# Nanobody Edits Against a Bacterial Virulence Factor Domain-Containing Protein

The target was a virulence factor domain-containing protein from Bacteria; the binder was a nanobody.

Target sequence: MATYKILYWQEVPSQIKADDGVDEITLPMPPRFMERIDLLAAKRKLQHADEYLAQWKWSEEEEREGSAEDVAEAVKAELESQAEW

Starting nanobody sequence: QVQLVESGGGLVQTGDSLRLSCAASGRTSLLKSMGWFRQAPGKERELVAAISWIDGSTYYADFAKGRFTISRDNAKNMLYLRMSSLKPEDTAVYYCAAGHVPGLYDDRDMYAYWGQGTQVTVSS

Structure prediction before any mutation:
Amino acid sequence: MATYKILYWQEVPSQIKADDGVDEITLPMPPRFMERIDLLAAKRKLQHADEYLAQWKWSEEEEREGSAEDVAEAVKAELESQAEW
Amino acid sequence: QVQLVESGGGLVQTGDSLRLSCAASGRTSLLKSMGWFRQAPGKERELVAAISWIDGSTYYADFAKGRFTISRDNAKNMLYLRMSSLKPEDTAVYYCAAGHVPGLYDDRDMYAYWGQGTQVTVSS
Repeated sequence: MATYKILYWQEVPSQIKADDGVDEITLPMPPRFMERIDLLAAKRKLQHADEYLAQWKWSEEEEREGSAEDVAEAVKAELESQAEW
Repeated sequence: QVQLVESGGGLVQTGDSLRLSCAASGRTSLLKSMGWFRQAPGKERELVAAISWIDGSTYYADFAKGRFTISRDNAKNMLYLRMSSLKPEDTAVYYCAAGHVPGLYDDRDMYAYWGQGTQVTVSS
């Protein structure tokens, strides 16, 4: 059993944090996700420090069977498959 | 992605100075913040200092103020921590960390990339 949460900038995920009580895993999304965040911040005029920072939010923690590493990789793959860009 | 490699740790005596280095490689152009954390045996990993990649602003934990200096060399993708007036309580594994969020956070969860750590031991 692992718990996990996802760090978002608005709708775009940037990293996953997973914890199974033995290991803690931080797994970043592929670089194109940060590139997308930078693009959207410019398009939506949210590049100023306070406005930009306000968009970063953790999801609610969820549980999933598996090790922290296996859960983080699975969540990463799911998020990659859901990206429409 | 991004790899971080620390160096410069070692055994020193109380009152000594030491400079830690962190080499960043990979897709470093997307980094917005970097910092140093430390972890002593039996304790949680705690922020030492952080630097914003956007405006160069810095943050220091209370124990580091006046003794430690964080700096970055953008051309070399290097992060440094100069530690002076070292004390036995500074003994820890020191980790380089980096992230995509430009805020100066003491929350380790905000940092996406971590080095393997370098041991600093300060004898009395």

All structures were modelled, and all effects on binding were judged in silico from a model's score for the interface; nothing was measured.

## CDR1 Lys32 and the CDR3 contact residues

The first variant carried K32N, in CDR1 of the nanobody (residues are numbered sequentially along each chain). The edit was predicted to impair binding severely. In the starting design, the binder's Lys32 formed a salt bridge with Asp38 on a target helix. With Asn32, the model no longer settled on a definite placement of the binder, so no new contacts could be read. A likely reason is charge: asparagine is neutral and cannot form a salt bridge with the acidic Asp38. The starting design was kept.

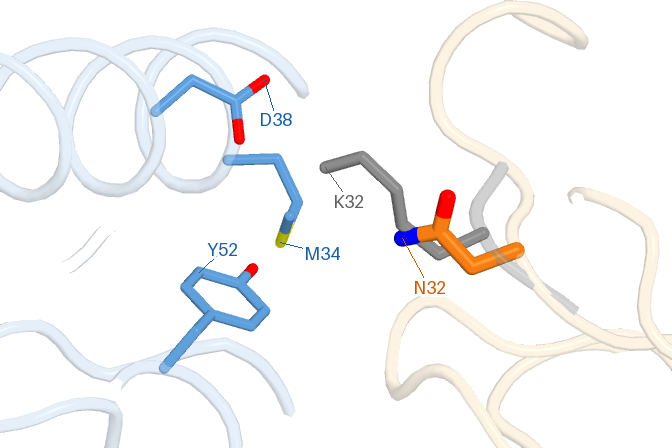
Close-up of K32N with target residues Met34, Asp38 and Tyr52; the old side chain is gray, the new one orange and the target's residues blue. These views use one predicted model apiece and draw its polar contacts as dashes; only those that persist from model to model count as bonds in the text.

The next variant carried Y113F, near the end of CDR3, and computed binding stayed about level. Tyr113 lay against the target's Pro28, and Phe113 kept that same contact. The edit removed only a hydroxyl group, for which no target partner had been seen, so the aromatic ring probably supplied most of what this position offered. With nothing gained, Tyr113 was retained in the best design so far.

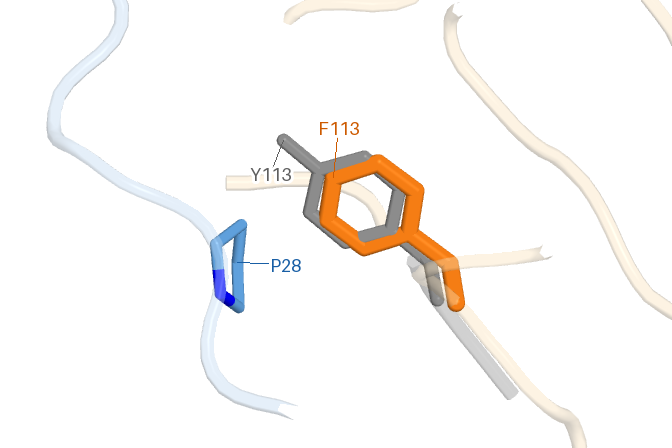
Close-up of Y113F with target residue Pro28.

H100W, also in CDR3, was inferior by the score, by a plain margin. His100 had rested against Met34 of the target. Trp100 kept that contact and added Ser14 and Trp56, so the list of neighbours grew while the prediction fell. The contacts therefore do not explain the result; the bulk of tryptophan may have carried a cost that they do not show. His100 stayed in place.

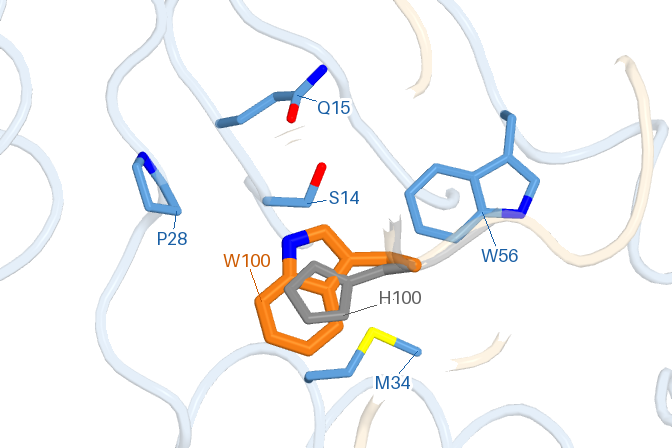
Close-up of H100W with target residues Ser14, Gln15, Pro28, Met34 and Trp56.

A triple variant, P102I/Y105N/R108E, followed in CDR3, and it was expected to hurt binding badly. Before the edits, Pro102 sat against Tyr52 and Leu53 of the target, Tyr105 made slight contact with Leu53, and Arg108 paired with Glu24 while lying near the like-charged Lys17. Afterwards the binder had no reliable placement. R108E put an acid where a base had faced Glu24, which may have contributed, but the three edits were not separated and none can be blamed alone. The starting design remained the best so far.

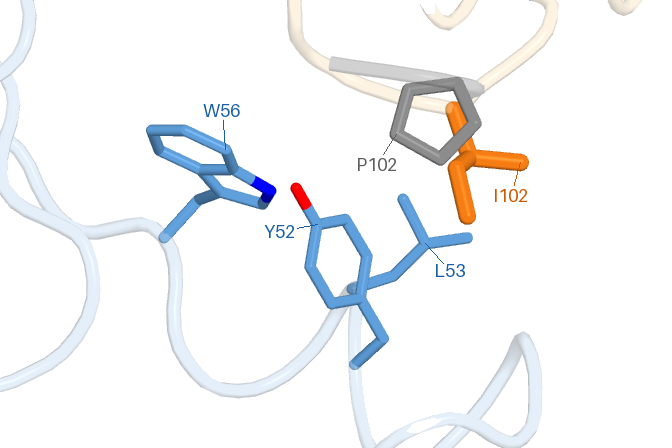
Close-up of P102I with target residues Tyr52, Leu53 and Trp56.

## CDR1 and CDR3 edited together

The variant R27A/K32Y/Y111F spanned both loops, and its computed binding was essentially unchanged. Arg27 had touched Pro31 and formed a salt bridge with Glu35; Ala27 had no steady target contact. Tyr32 gave up the Asp38 salt bridge and lay against Met34 instead. At position 111, both tyrosine and phenylalanine made only slight contacts. The whole binder shifted: Leu30 lost Pro31 and Met34, while His100 exchanged Met34 for Pro28, Val101 gained Leu7 and Pro102 gained Met34. The new nonpolar contacts may have offset the lost charge pairs, although the separate effects are unknown. None of the three edits was carried forward.

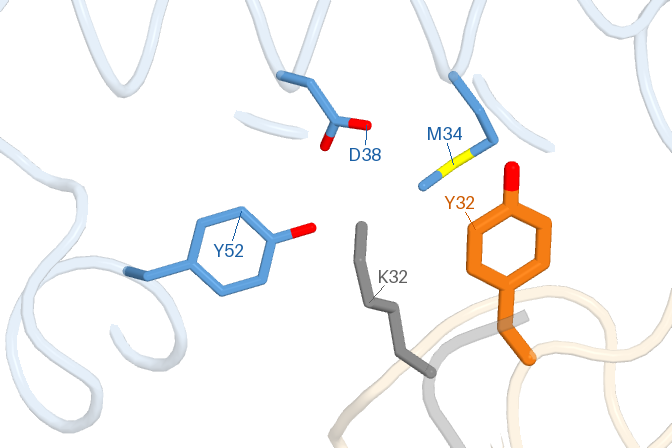
Close-up of K32Y with target residues Met34, Asp38 and Tyr52.

L30H/D109Y was then predicted to be strongly harmful. Leu30, in CDR1, had lain against Pro31, Met34 and Glu35. Asp109, in CDR3, had formed salt bridges with Lys5 and Lys17, touched Lys17 and Trp58, and made a hydrogen bond to Gln15 through its own backbone. The edited binder could not be placed with any certainty. Tyrosine lacks the negative charge that met the two lysines, a plausible part of the loss, but L30H was changed at the same time. Both original residues were kept.

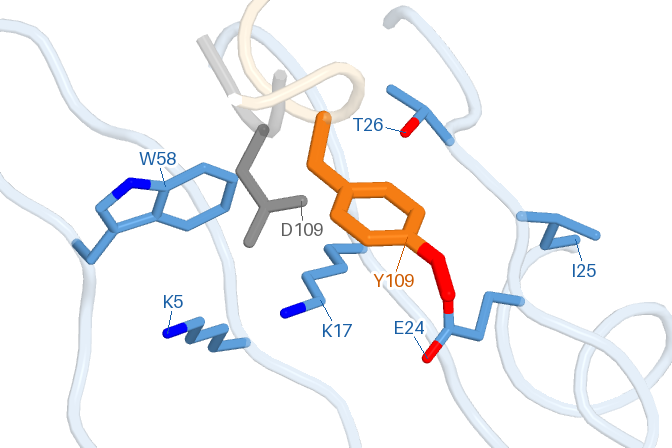
Close-up of D109Y with target residues Lys5, Lys17, Glu24, Ile25, Thr26 and Trp58.

## CDR3 residues 101, 109 and 112

V101Y was tested alone, and the computed interface fell sharply. Val101 had sat against the target's Trp56, a small nonpolar side chain beside a large aromatic one. With Tyr101 the modelled arrangement became uncertain, leaving no contacts to compare. Tyrosine is much larger than valine, so a lack of room is a reasonable inference, though not one the model showed directly. Val101 remained in the best design so far.

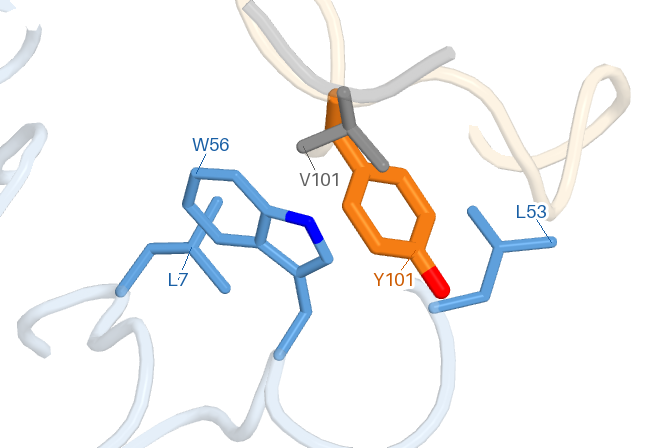
Close-up of V101Y with target residues Leu7, Leu53 and Trp56.

D109S was inferior by the score as well, by a plain margin. This variant gave a clear comparison, because the binder kept a readable placement. Ser109 retained the backbone hydrogen bond to Gln15 and the contacts with Lys17 and Trp58, but both salt bridges, to Lys5 and Lys17, were gone. Serine carries no charge, so the missing attraction to the two target lysines is the likeliest reason for the drop. Asp109 was kept.

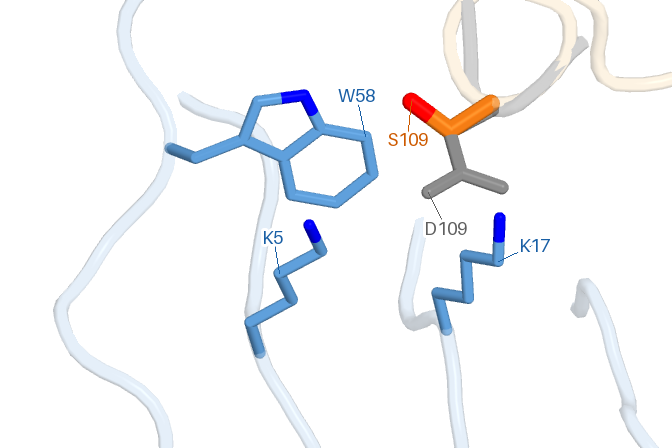
Close-up of D109S with target residues Lys5, Lys17 and Trp58.

With A112V, computed binding went up by a large margin. Ala112, in CDR3, had made only slight contact with Gln15, Thr26 and Pro28 on the target's strands. Val112 lay firmly against all three and also against Leu27. Elsewhere, Gln1 gained contact with Pro28, His100 gained a hydrogen bond with Ser14, and Arg108 no longer sat close to the like-charged Lys17. The larger nonpolar side chain probably filled space that alanine had left open. A112V was carried forward, giving a new best design.

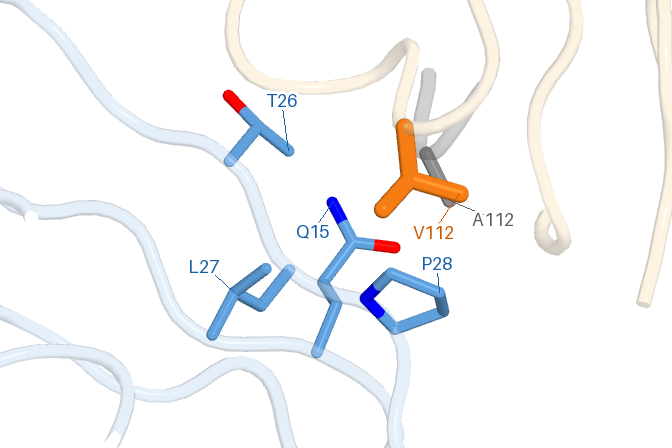
Close-up of A112V with target residues Gln15, Thr26, Leu27 and Pro28.

H100R/V101P/D109A was built on that design and was expected to hurt binding greatly. The edits replaced three contact residues at once: His100, which met Ser14 and Met34; Val101, against Trp56; and Asp109, with its salt bridges to Lys5 and Lys17. No dependable arrangement of the complex came out of the model. Alanine at 109 cannot pair with the lysines, which fits the loss, but the shares of the three edits cannot be told apart. The design with Val112 was kept.

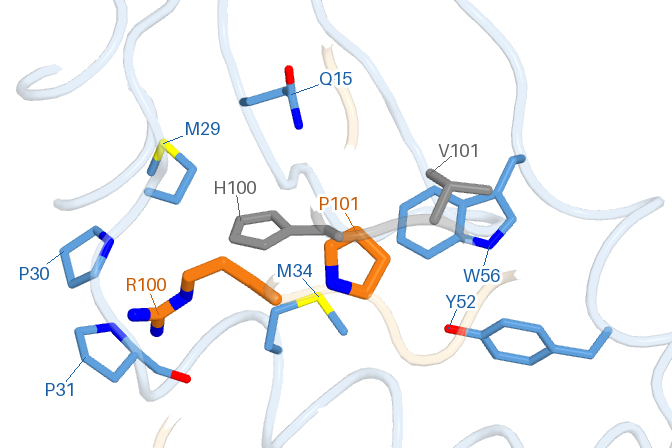
Close-up of H100R and V101P with target residues Gln15, Met29, Pro30, Pro31, Met34, Tyr52 and Trp56.

## Position 100 and its surroundings

S52N/G99S/H100F joined one CDR2 edit to two in CDR3, and it was predicted to improve binding plainly. Neither position 52 nor position 99 had a steady target contact before or after. Phe100 lost the hydrogen bond with Ser14 but lay against Pro28, Met34 and Trp56, where His100 had touched only Met34. There were other costs: Gln1 lost Pro28, and Asp109 lost its Lys17 salt bridge and its backbone hydrogen bond to Gln15, while the backbone of Met110 gained one to Gln15. The wider nonpolar contact of phenylalanine may explain the gain, but the other two edits were never isolated. All three were carried forward.

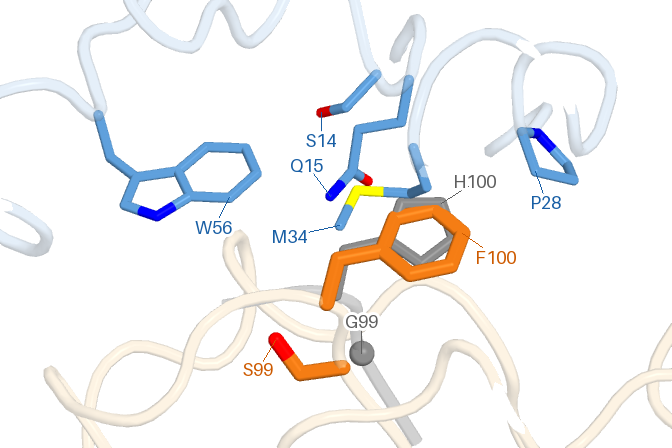
Close-up of H100F and G99S with target residues Ser14, Gln15, Pro28, Met34 and Trp56.

K32V returned to CDR1, and the edit was predicted to be very harmful. Lys32 still formed its salt bridge with Asp38 in the new best design. Valine is nonpolar and uncharged, so it could not replace that pairing, and the model gave no trustworthy placement for the variant. The absence of a charged partner for Asp38 is again the simplest reading. Lys32 was retained.

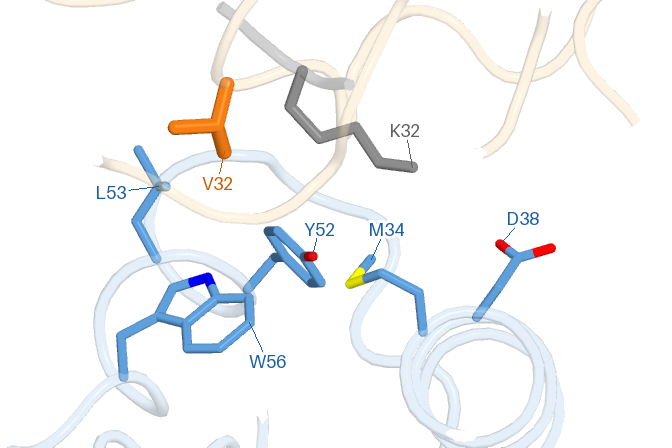
Close-up of K32V with target residues Met34, Asp38, Tyr52, Leu53 and Trp56.

F100M/P102E, both in CDR3, also sent computed binding down by a large margin. Phe100 had covered Pro28, Met34 and Trp56, and Pro102 had rested against Tyr52 and Leu53. The variant's position on the target could not be resolved. Glutamate brings a negative charge to a place where proline had met an aromatic and an aliphatic residue, a possible source of trouble, but F100M may have mattered as much. Neither edit was kept.

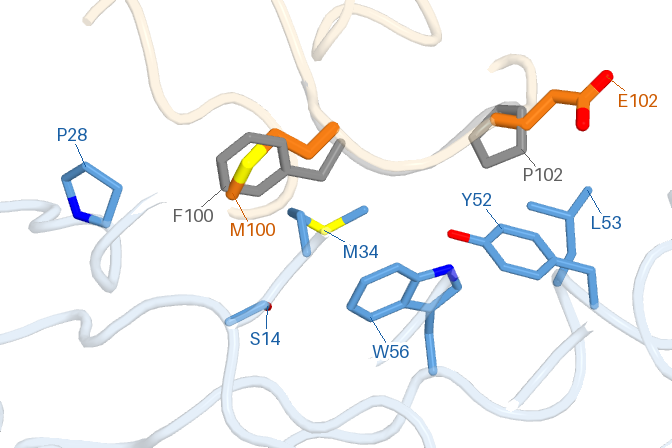
Close-up of F100M and P102E with target residues Ser14, Pro28, Met34, Tyr52, Leu53 and Trp56.

F100Y was close to neutral by the score. Tyr100 kept the contacts with Met34 and Trp56 but lost the one with Pro28, while Leu30 gained contact with Glu35. Tyrosine keeps the aromatic ring and adds a hydroxyl, so the similar result suggests that the ring did most of the work. Phe100 stayed in the best design so far.

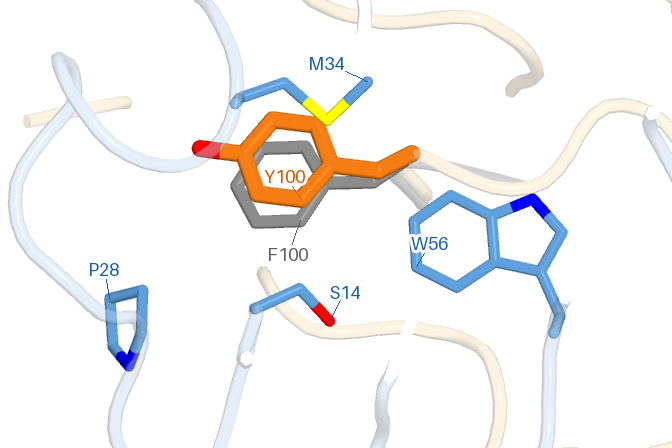
Close-up of F100Y with target residues Ser14, Pro28, Met34 and Trp56.

R27K/F100H/Y111S was predicted to weaken binding severely. Arg27 had touched Pro31 and paired with Glu35, Phe100 had its three nonpolar neighbours, and Tyr111 made slight contact with Gln15, Lys17 and Thr26. No contacts could be assigned with assurance after the change. Lysine keeps the positive charge of arginine, so charge at position 27 does not obviously account for the fall; the loss of aromatic side chains at 100 and 111 may. The combination leaves that unsettled, and all three edits were dropped.

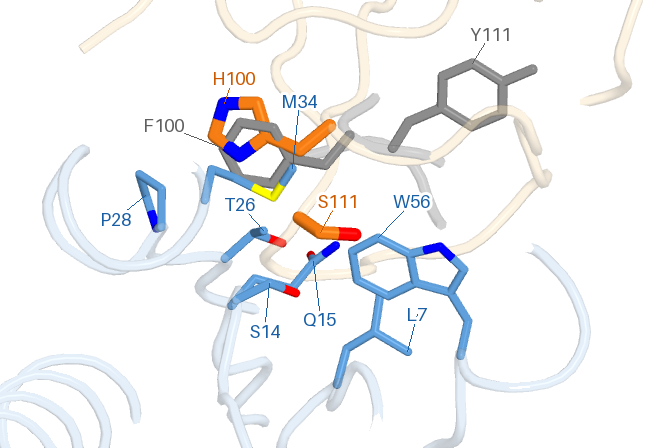
Close-up of F100H and Y111S, with the variant laid onto the earlier design's pose, and target residues Leu7, Ser14, Gln15, Thr26, Pro28, Met34 and Trp56.

## CDR2 and the middle of CDR3

W53L/L104F paired a CDR2 edit with one in CDR3, and the variant was superior by the score, by a plain margin. Binder position 53 had no steady target contact as tryptophan or as leucine. Leu104 had none either, but Phe104 lay against the target's Leu53. Arg27 lost its contact with Pro31. The larger nonpolar side chain at 104 offers a plausible explanation, though W53L could have contributed in a way the contacts do not reveal. Both edits were carried forward.

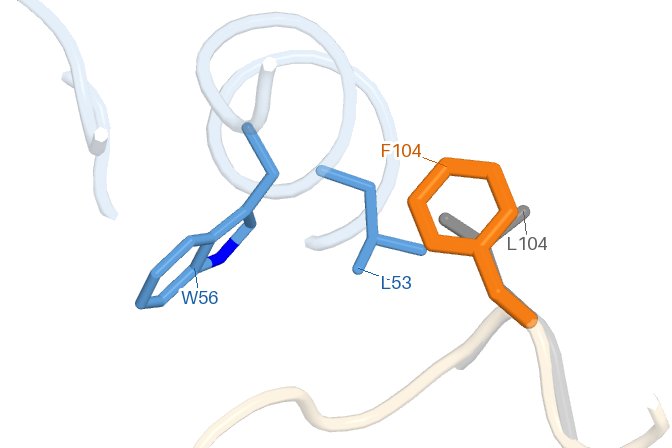
Close-up of L104F with target residues Leu53 and Trp56.

K32H/F100W/V112Q was next, and it was expected to be strongly detrimental. It altered the Lys32 salt bridge with Asp38, the contacts of Phe100 with Pro28 and Met34, and those of Val112 with Gln15, Thr26 and Pro28. The model lost a clear view of how the binder sat. Glutamine is polar where valine had given nonpolar contact, which may have hurt, but any of the three could have been responsible. The previous best design stood.

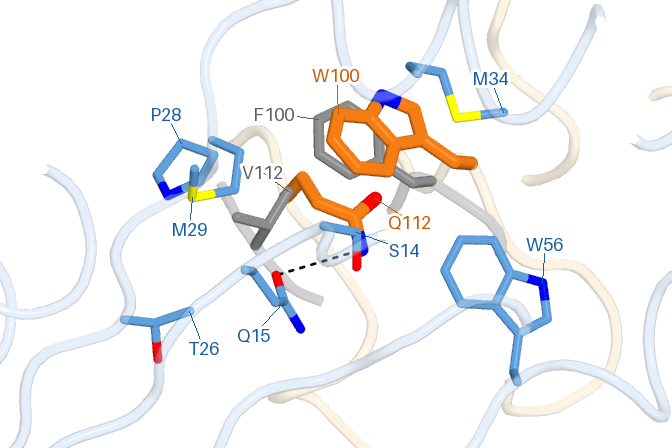
Close-up of F100W and V112Q with target residues Ser14, Gln15, Thr26, Pro28, Met29, Met34 and Trp56.

V101I/P102F/G103P changed three consecutive CDR3 residues, and the predicted effect was a large loss. Val101 had lain against Trp56, Pro102 against Tyr52 and Leu53, and Gly103 had only slight contact with Leu53. The variant yielded no settled interface. Isoleucine and phenylalanine are nonpolar but bulkier than the residues they replaced, so crowding is possible; the individual effects remain unknown. The three original residues were kept.

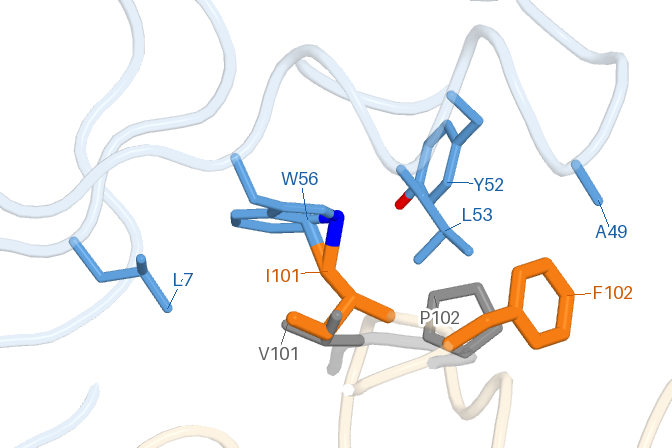
Close-up of P102F and V101I with target residues Leu7, Ala49, Tyr52, Leu53 and Trp56.

R108K was predicted to be harmless, with no meaningful change in binding. Arg108 had formed a salt bridge with Glu24, whereas Lys108 had no steady target contact. Arg27 regained its contact with Pro31, which may have compensated. Both side chains are positively charged, and the result suggests that the specific pairing with Glu24 counted for little. Arg108 was retained.

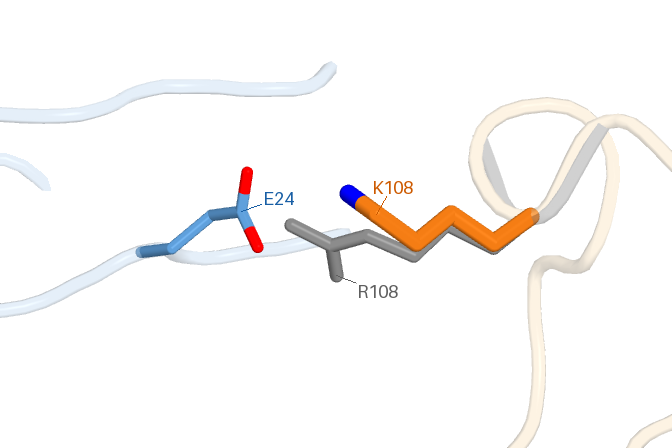
Close-up of R108K with target residue Glu24.

The best design overall was therefore the one that combined A112V, S52N/G99S/H100F and W53L/L104F. Its computed binding was far stronger than that of the starting nanobody.

Final nanobody sequence: QVQLVESGGGLVQTGDSLRLSCAASGRTSLLKSMGWFRQAPGKERELVAAINLIDGSTYYADFAKGRFTISRDNAKNMLYLRMSSLKPEDTAVYYCAASFVPGFYDDRDMYVYWGQGTQVTVSS

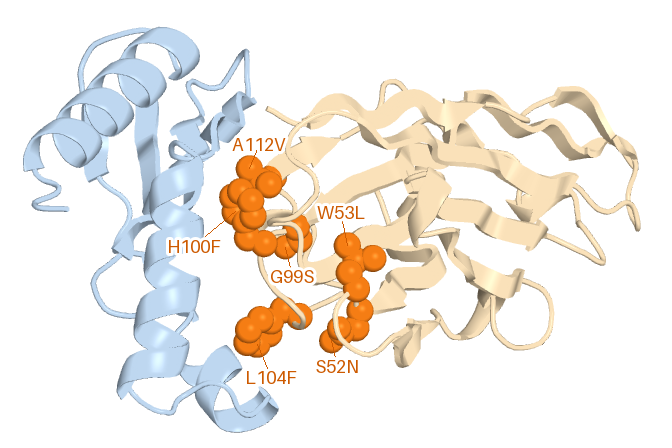
The whole final complex, with the target pale blue, the binder pale orange and the side chains that differ from the start shown as orange spheres.

## What this target wants from a binder

The predictions favor a binder whose CDR3 covers the target's nonpolar surface while a few charged residues meet charges around it. Position 112 gave the clearest lesson: valine, tested alone, was much better than alanine beside Gln15, Thr26 and Pro28. Glutamine there appeared only in a failed combination.

Position 100 favors a phenylalanine or tyrosine ring near Met34. Phenylalanine arrived with two other edits, so its own share is uncertain. Tryptophan was worse than histidine when tested alone, so more contacts did not guarantee a better prediction. Position 113 accepted either tyrosine or phenylalanine against Pro28. Phenylalanine at 104, against the target's Leu53, is promising, but it was tested only with W53L.

Valine at 101 is best left small, since tyrosine alone was strongly unfavorable beside Trp56. Proline at 102 is also a sensible choice to keep near Tyr52 and Leu53, although every replacement there was tried in company.

Among the charged positions, aspartate at 109 is favored for its attraction to target lysines, above all Lys5 in the final design. Lysine at 32 is favored opposite Asp38: asparagine and valine each failed alone. Tyrosine was tolerated there only alongside two other edits and a shifted placement, so the charge is not an absolute requirement. At 108, arginine and lysine did equally well, and the salt bridge with Glu24 seems dispensable.

What the predictions advise against is removing the charge at 32 or 109, enlarging position 101, or replacing several contact residues at once, which usually lost the modelled interface and hid which edit was to blame.